# A nanobody against ribosomal protein bS20

The target was bacterial small ribosomal subunit protein bS20.

Target sequence: MPNNKQAKKRVRQNEKRAAENKVTRTSMRTAMKKVLKAETAEEAEKALPMAMKRIDKAAKKNIIHDNTAARYKSRMSRTAAAK

Starting nanobody, numbered sequentially along the chain: QVQLVESGGGLVQAGGSLRLSCAASGLIATLGAMAWFRRAPGKEREFVAAINLSSGSTYYADSVKGRFTISRDHAKNTVSLQMNSLRPEDTAVYYCAALHPIFVDAAPEEDTYAYWGQGTRVTVSA

Computed backbone of the complex, before any changes:
Amino acid sequence: MPNNKQAKKRVRQNEKRAAENKVTRTSMRTAMKKVLKAETAEEAEKALPMAMKRIDKAAKKNIIHDNTAARYKSRMSRTAAAK
Amino acid sequence: QVQLVESGGGLVQAGGSLRLSCAASGLIATLGAMAWFRRAPGKEREFVAAINLSSGSTYYADSVKGRFTISRDHAKNTVSLQMNSLRPEDTAVYYCAALHPIFVDAAPEEDTYAYWGQGTRVTVSA
């Protein structure tokens, strides 16, 4: 029979990792929404660096695929430029 | 730059039906999906249903599948939620929400939605 203490430790670690990943994902989406909702070019340009940083962080942590990160960064840049 | 206005809430008996509507105005051409969320008293807001505005694909929470139908009217820029076989646990404030196309693959996830309506109350009596 497997050791129940080791199984419980693995479950607890997975829950912690999932919670940390959710924070990273939500932070990325929040930063991206600020760029998308910006009403002026100045507001969008101020929000852009954090959005890029958070997209890169999510990709580094494999929370999003590299192709998704590239698509998100491209959209952020085009959105800010169009303001 | 997008305004969402819900309507159609009210009091209905269990087993009854109600149709909610959400009218979108402003820069609506930039929207990727629209959705309904709900918040029951003392609970966190939860996903109900979403519709991809490009493909027409729909998504439903398990708790409402088969009873609720989300639909859109292209001519009116309106999304509707037909709620059938209502139960007391469906009692909640229902919120219309919209997301940009970049987030359409994550439509059930609340943190992707940038625009929200004020909510419309639905009460289902036993």

All structures and effects on binding described here were computed, and none was measured.

## CDR3 against the target helices

Trial 1 made I102E/D111Y in the nanobody's CDR3, and predicted binding was reduced. I102 had rested against target Y72 and R75, while D111 had formed a salt bridge with target R29, a hydrogen bond to T26 and a backbone hydrogen bond to K33. The variant could not be placed with confidence. Either a charge at a packing position or the loss of the acid beside R29 could have been responsible. The starting sequence remained the working design.

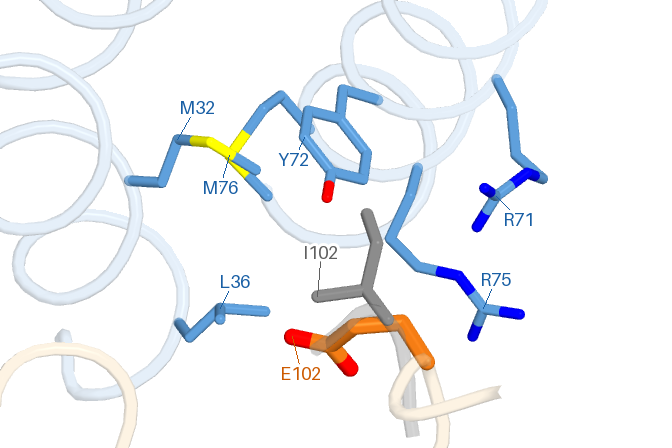
I102E is overlaid on the earlier pose with target M32, L36, R71, Y72, R75 and M76 (old side chain gray, new orange, target blue). Here and below, any dashes link polar atoms that lie close in one sampled model; the description keeps to bonds found in a majority of the models.

In trial 2, A114W lowered predicted affinity. The alanine had lain against target K33 and K37, with its backbone hydrogen-bonded to K37. Tryptophan gave no reliable pose, perhaps because an indole was too large for a spot where the main chain ran so close to the helix.

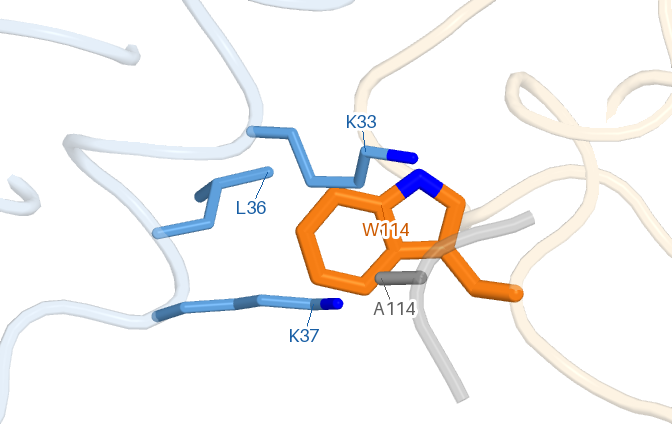
A114W is shown with target K33, L36 and K37.

## CDR1, CDR2 and the rim of the interface

Trial 3, A29S in CDR1, improved predicted binding. Neither alanine nor serine made a lasting contact with the target, so the contacts did not explain the gain. S29 was carried into the working design.

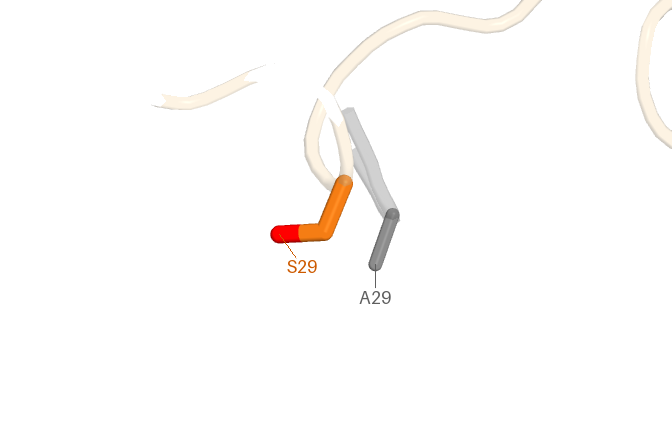
A29S is shown with no target residue near enough to draw.

Trial 4 combined N52D/A106S and was predicted to weaken binding greatly. N52, in CDR2, had made no consistent target contact, and A106, in CDR3, had only grazed target R29. The variant had no dependable pose, and the effects of the two edits could not be separated.

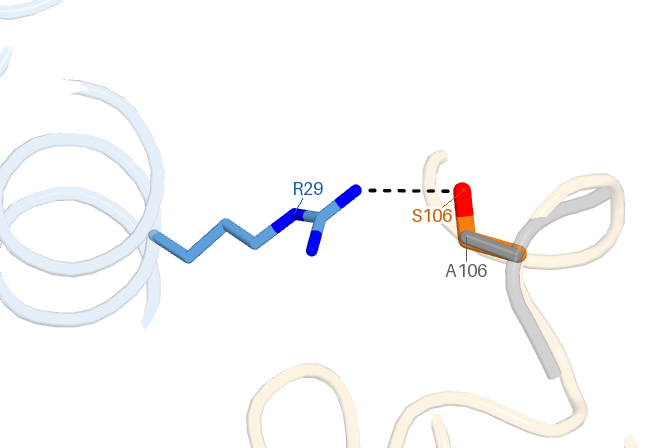
A106S is shown beside target R29.

With S57R in trial 5, predicted affinity fell steeply. This CDR2 serine had no regular partner on the target, and the arginine variant was not confidently placed. Extra positive charge may have been unwelcome against so basic a protein, but no particular contact accounted for the loss.

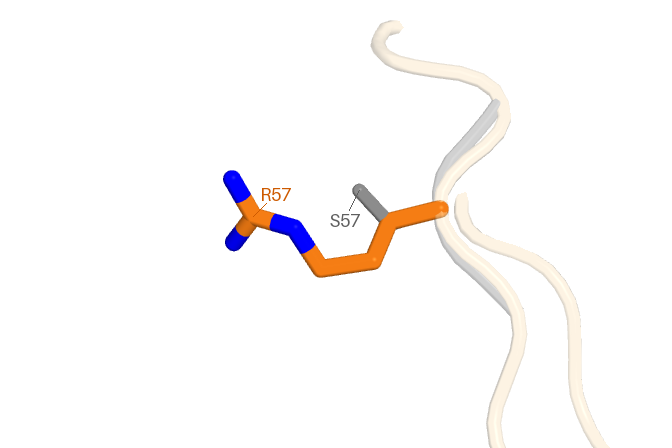
S57R is overlaid on the earlier pose, with no target residue within drawing range.

## Along the helix from target R29 to K37

Trial 6 introduced F103Y, which strongly reduced predicted binding. The CDR3 phenylalanine had packed against target R29 and M32, whereas tyrosine yielded no convincing complex. Methionine and the aliphatic stem of arginine suit a nonpolar ring, and the added hydroxyl may have lacked either room or a hydrogen-bonding partner.

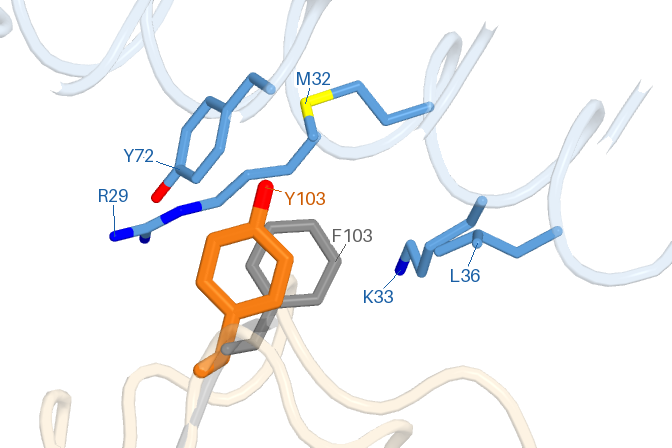
F103Y is overlaid on the earlier pose among target R29, M32, K33, L36 and Y72.

A114E, in trial 7, caused a large decrease in predicted affinity. An acid might have seemed a natural partner for target K33 and K37, the lysines that alanine touched, yet no trustworthy pose emerged. Taken with the tryptophan result, this suggested that small size mattered more here than complementary charge.

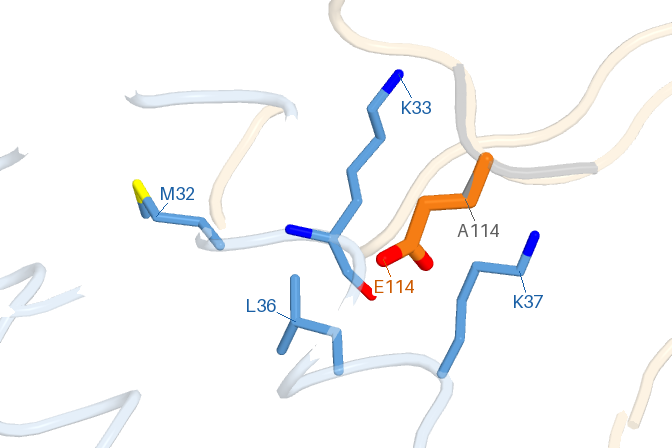
A114E is overlaid on the earlier pose with target M32, K33, L36 and K37.

Trial 8 paired N52D/T112V and was predicted to strengthen binding. Nanobody residue 52 still had no stable target contact, and V112 in CDR3 leaned on target R29 as threonine had. Valine keeps threonine's branched shape but has a methyl in place of the hydroxyl, which may have suited the arginine's stem, although neither edit was tested alone. Both joined the working design. Since N52D was tolerated here, A106S became the likelier cause of the loss in trial 4.

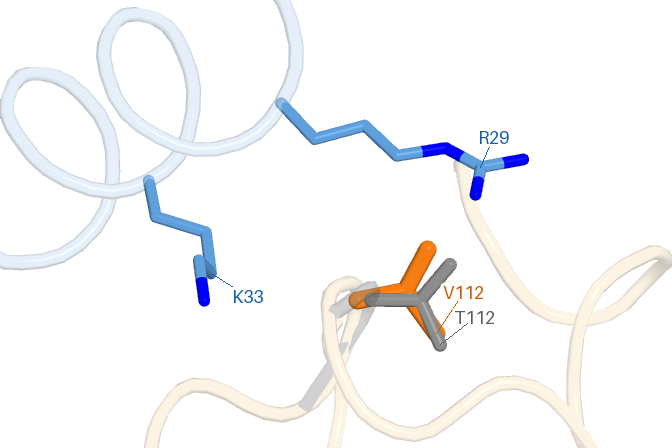
T112V is shown with target R29 and K33.

In trial 9, Y113D/Y115E left predicted binding much reduced. At this end of CDR3, the backbone of Y113 had hydrogen-bonded to target K33, and Y115 had lain against target K37. The variant's placement was uncertain. Acids again brought no benefit near these lysines, possibly because the rings supplied packing or loop support that carboxylates could not.

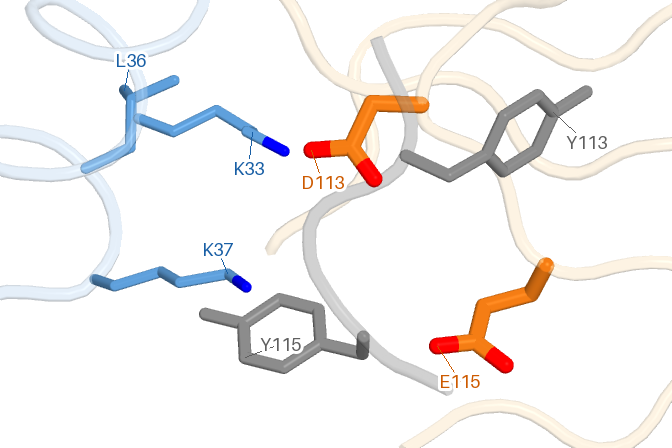
Y113D/Y115E is shown with target K33, L36 and K37.

Predicted affinity also dropped sharply with A106G in trial 10. Alanine had merely brushed target R29, and the glycine variant gave no reliable pose. So light a contact hardly explained the loss; glycine may instead have loosened CDR3. If serine was the problem in trial 4, the loop may have preferred a small nonpolar side chain here.

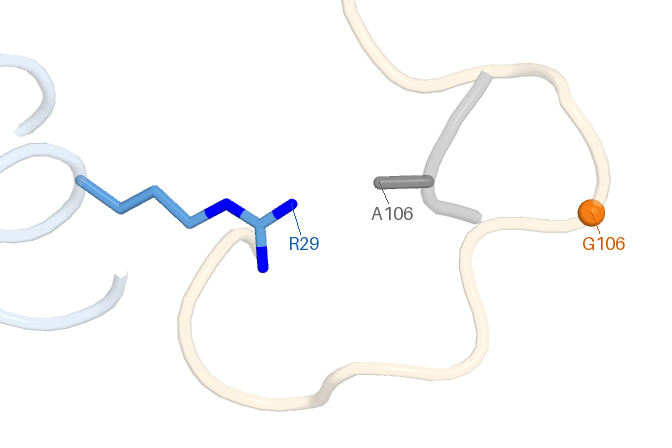
A106G is overlaid on the earlier pose beside target R29.

## Around target M32 and Y72

Trial 11, F103L, was predicted to weaken binding substantially. With the ring that had met target R29 and M32 removed, the nanobody was no longer placed confidently. Leucine kept the hydrophobic character and tyrosine had kept the ring, so the site appeared to need phenylalanine's combination of a flat shape and a nonpolar edge.

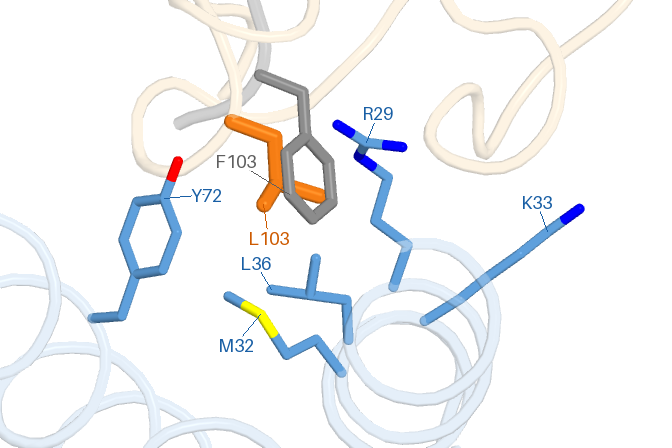
F103L is shown among target R29, M32, K33, L36 and Y72.

Trial 12 made F103L/Y115W, and predicted binding was again greatly reduced. The pair altered both the ring against target R29 and M32 and the ring against target K37, leaving no credible pose. F103L alone had already been very costly, so the trial showed only that Y115W did not rescue it.

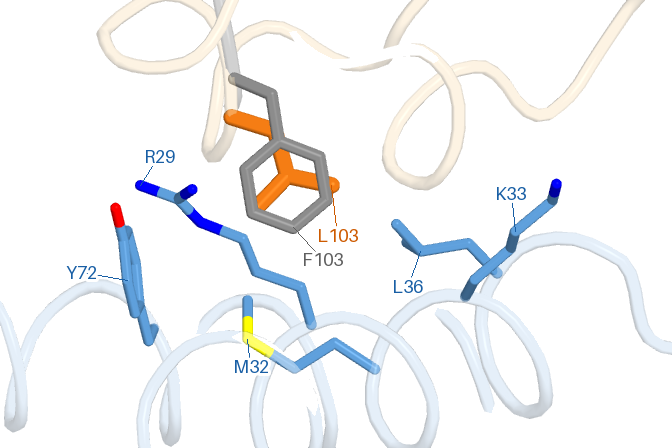
The F103L edit of this pair is shown with target R29, M32, K33, L36 and Y72.

For I102V/Y115F in trial 13, predicted affinity decreased by a wide margin. Where I102 had touched target Y72 and R75, the shorter valine touched M32 and Y72, while F115 kept the tyrosine's contact with target K37. Losing the reach to R75 was a plausible cause, but the missing hydroxyl at nanobody position 115 could also have contributed.

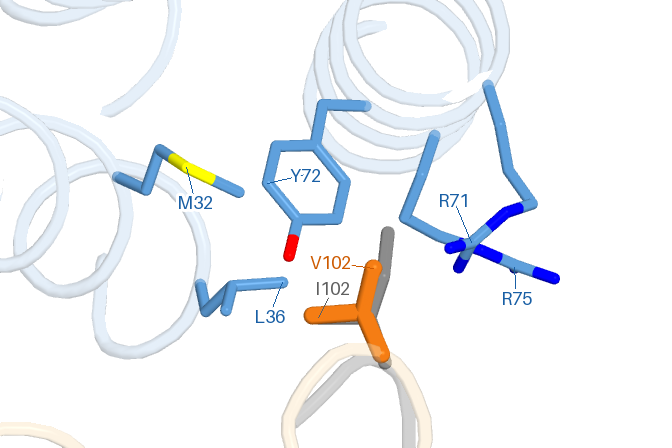
I102V is shown with target M32, L36, R71, Y72 and R75.

## Beside target R29 and K33

Trial 14 made I28T/V112T, and predicted binding was far weaker. Residue 28, in CDR1, had no persistent target contact in either form. The restored T112 still lay on target R29 and hydrogen-bonded to it, but the pose shifted. I102 left target Y72 and R75 for M32 and L36, F103 picked up target K33, and D111 lost its packing against R29. The new hydrogen bond evidently did not compensate. The result was consistent with a preference for valine at 112, without ruling out an effect of I28T.

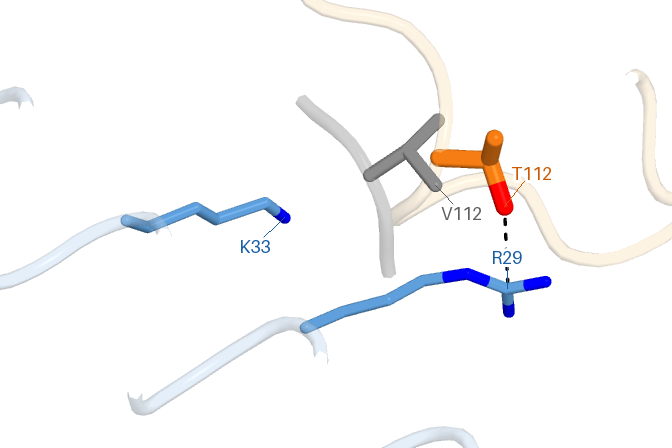
V112T is shown with target R29 and K33.

Trial 15 repeated A114W on the updated working design and produced a large fall in predicted affinity. As before, alanine's close fit against target K33 and K37 gave way to an uncertain pose. The edits accepted in between had apparently made no room for the indole.

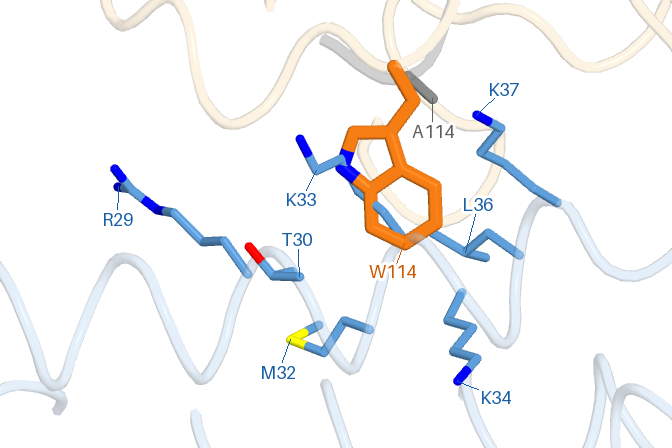
A114W is overlaid on the earlier pose with target R29, T30, M32, K33, K34, L36 and K37.

H100Y/V112Q, in trial 16, reduced predicted binding severely. H100 in CDR3 had rested on target L36, and V112 on target R29, but the variant's contacts could not be assigned reliably. A larger ring might have crowded the leucine, or a flexible, polar glutamine might have packed less well than valine.

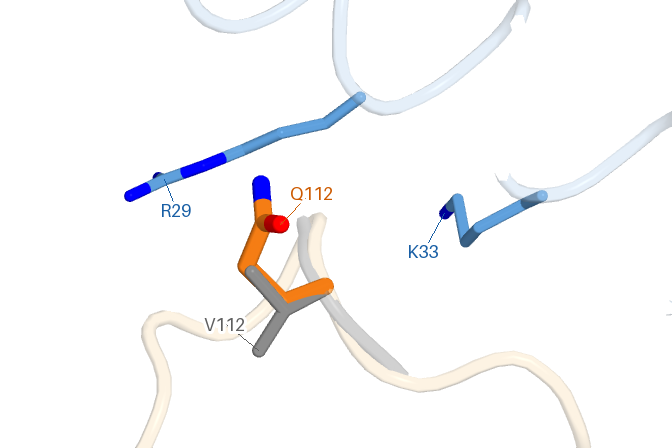
V112Q is overlaid on the earlier pose beside target R29 and K33.

## CDR3 from the Y72 face to R29

In trial 17, I102L decreased predicted affinity. Leucine kept the contacts with target Y72 and R75 and added M32, but the neighbouring F103 lost its contact with target R29. Moving the side-chain branch may have disturbed how the two nanobody residues fitted together. As in trial 13, reaching M32 from this position came with no overall gain.

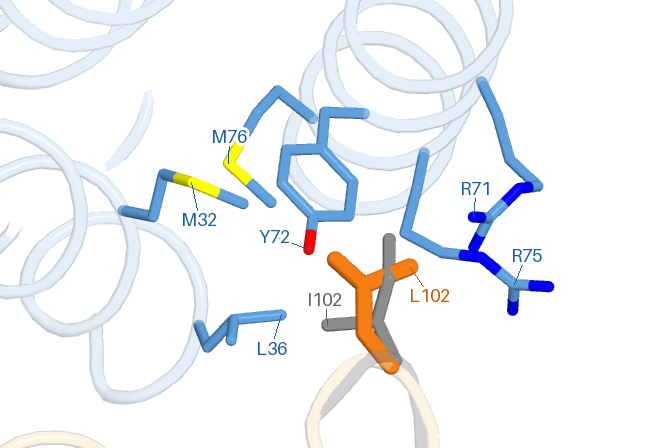
I102L is shown with target M32, L36, R71, Y72, R75 and M76.

With P108T in trial 18, predicted affinity increased. Neither residue engaged the target consistently, so the contacts offered no explanation, though releasing proline's backbone constraint might have helped CDR3 settle. T108 entered the working design.

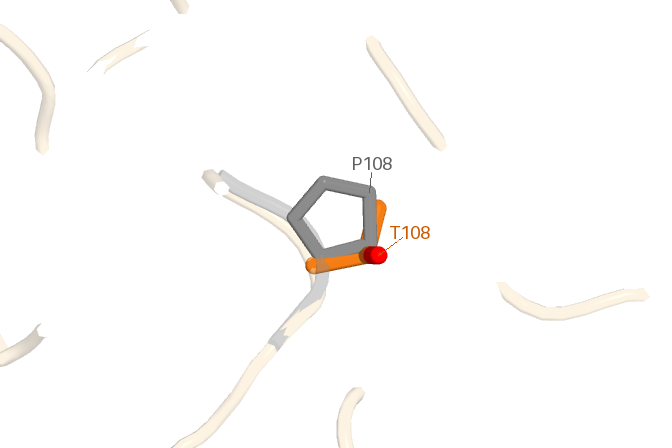
P108T is shown with no target residue near enough to draw.

Trial 19, E109R, was predicted to weaken binding greatly. The glutamate had formed a salt bridge with target R29, and the arginine variant had no secure pose. Reversing the charge probably turned that attraction into repulsion.

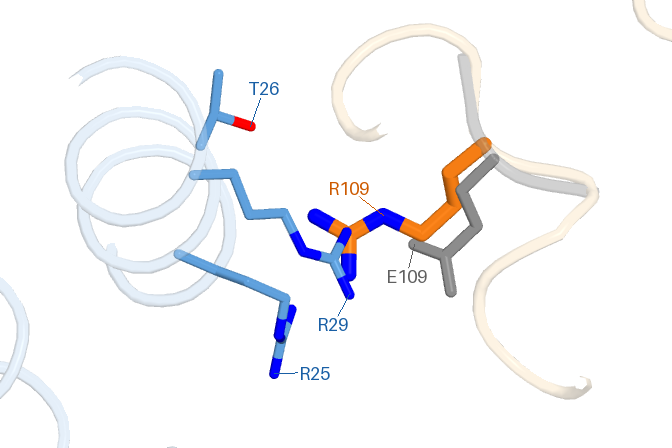
E109R is overlaid on the earlier pose with target R25, T26 and R29.

## The whole interface

The best design came from trial 18 and carried A29S/N52D/P108T/T112V.

Final sequence: QVQLVESGGGLVQAGGSLRLSCAASGLISTLGAMAWFRRAPGKEREFVAAIDLSSGSTYYADSVKGRFTISRDHAKNTVSLQMNSLRPEDTAVYYCAALHPIFVDAATEEDVYAYWGQGTRVTVSA

Its predicted binding was much improved over the start, and its interface was modelled with moderate confidence. The original CDR3 contacts remained. In addition, H100 reached target R75, I102 reached target R71, D111 packed against target R29, and framework Q1 hydrogen-bonded to the backbone of target K37 and A38. Of the edited residues, only V112 steadily touched the target.

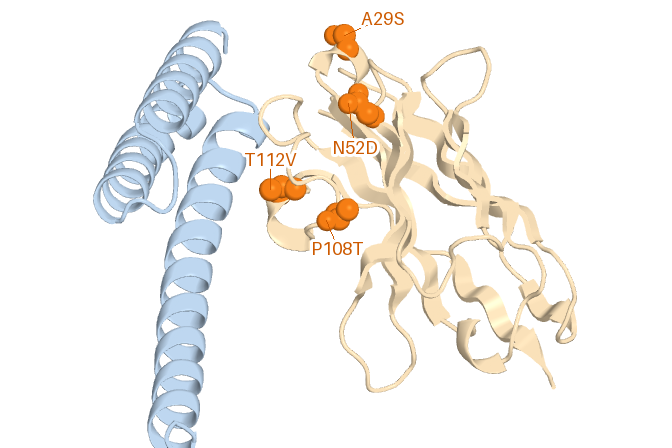
The final complex is shown with the target pale blue, the nanobody pale orange and the side chains that differ from the start as orange spheres.

The predictions favored a binder whose CDR3 surrounded target R29, with acids at 109 and 111 to meet its charge, and phenylalanine at 103 and probably valine at 112 to pack against it. They preferred isoleucine at 102 against target R71, Y72 and R75, and a small alanine at 114 against target K33 and K37. H100, Y113 and Y115 also carried the interface, though they were changed only in paired edits, so their individual needs remained uncertain.

The predictions disfavored positive charge at nanobody positions 57 and 109, glycine at 106, bulk at 114, and acids placed at 113 to 115 near the target lysines. Even conservative replacements at 102 and 103 lowered predicted affinity. Overall, they favored keeping these core contacts intact and making modest changes in the loops around them.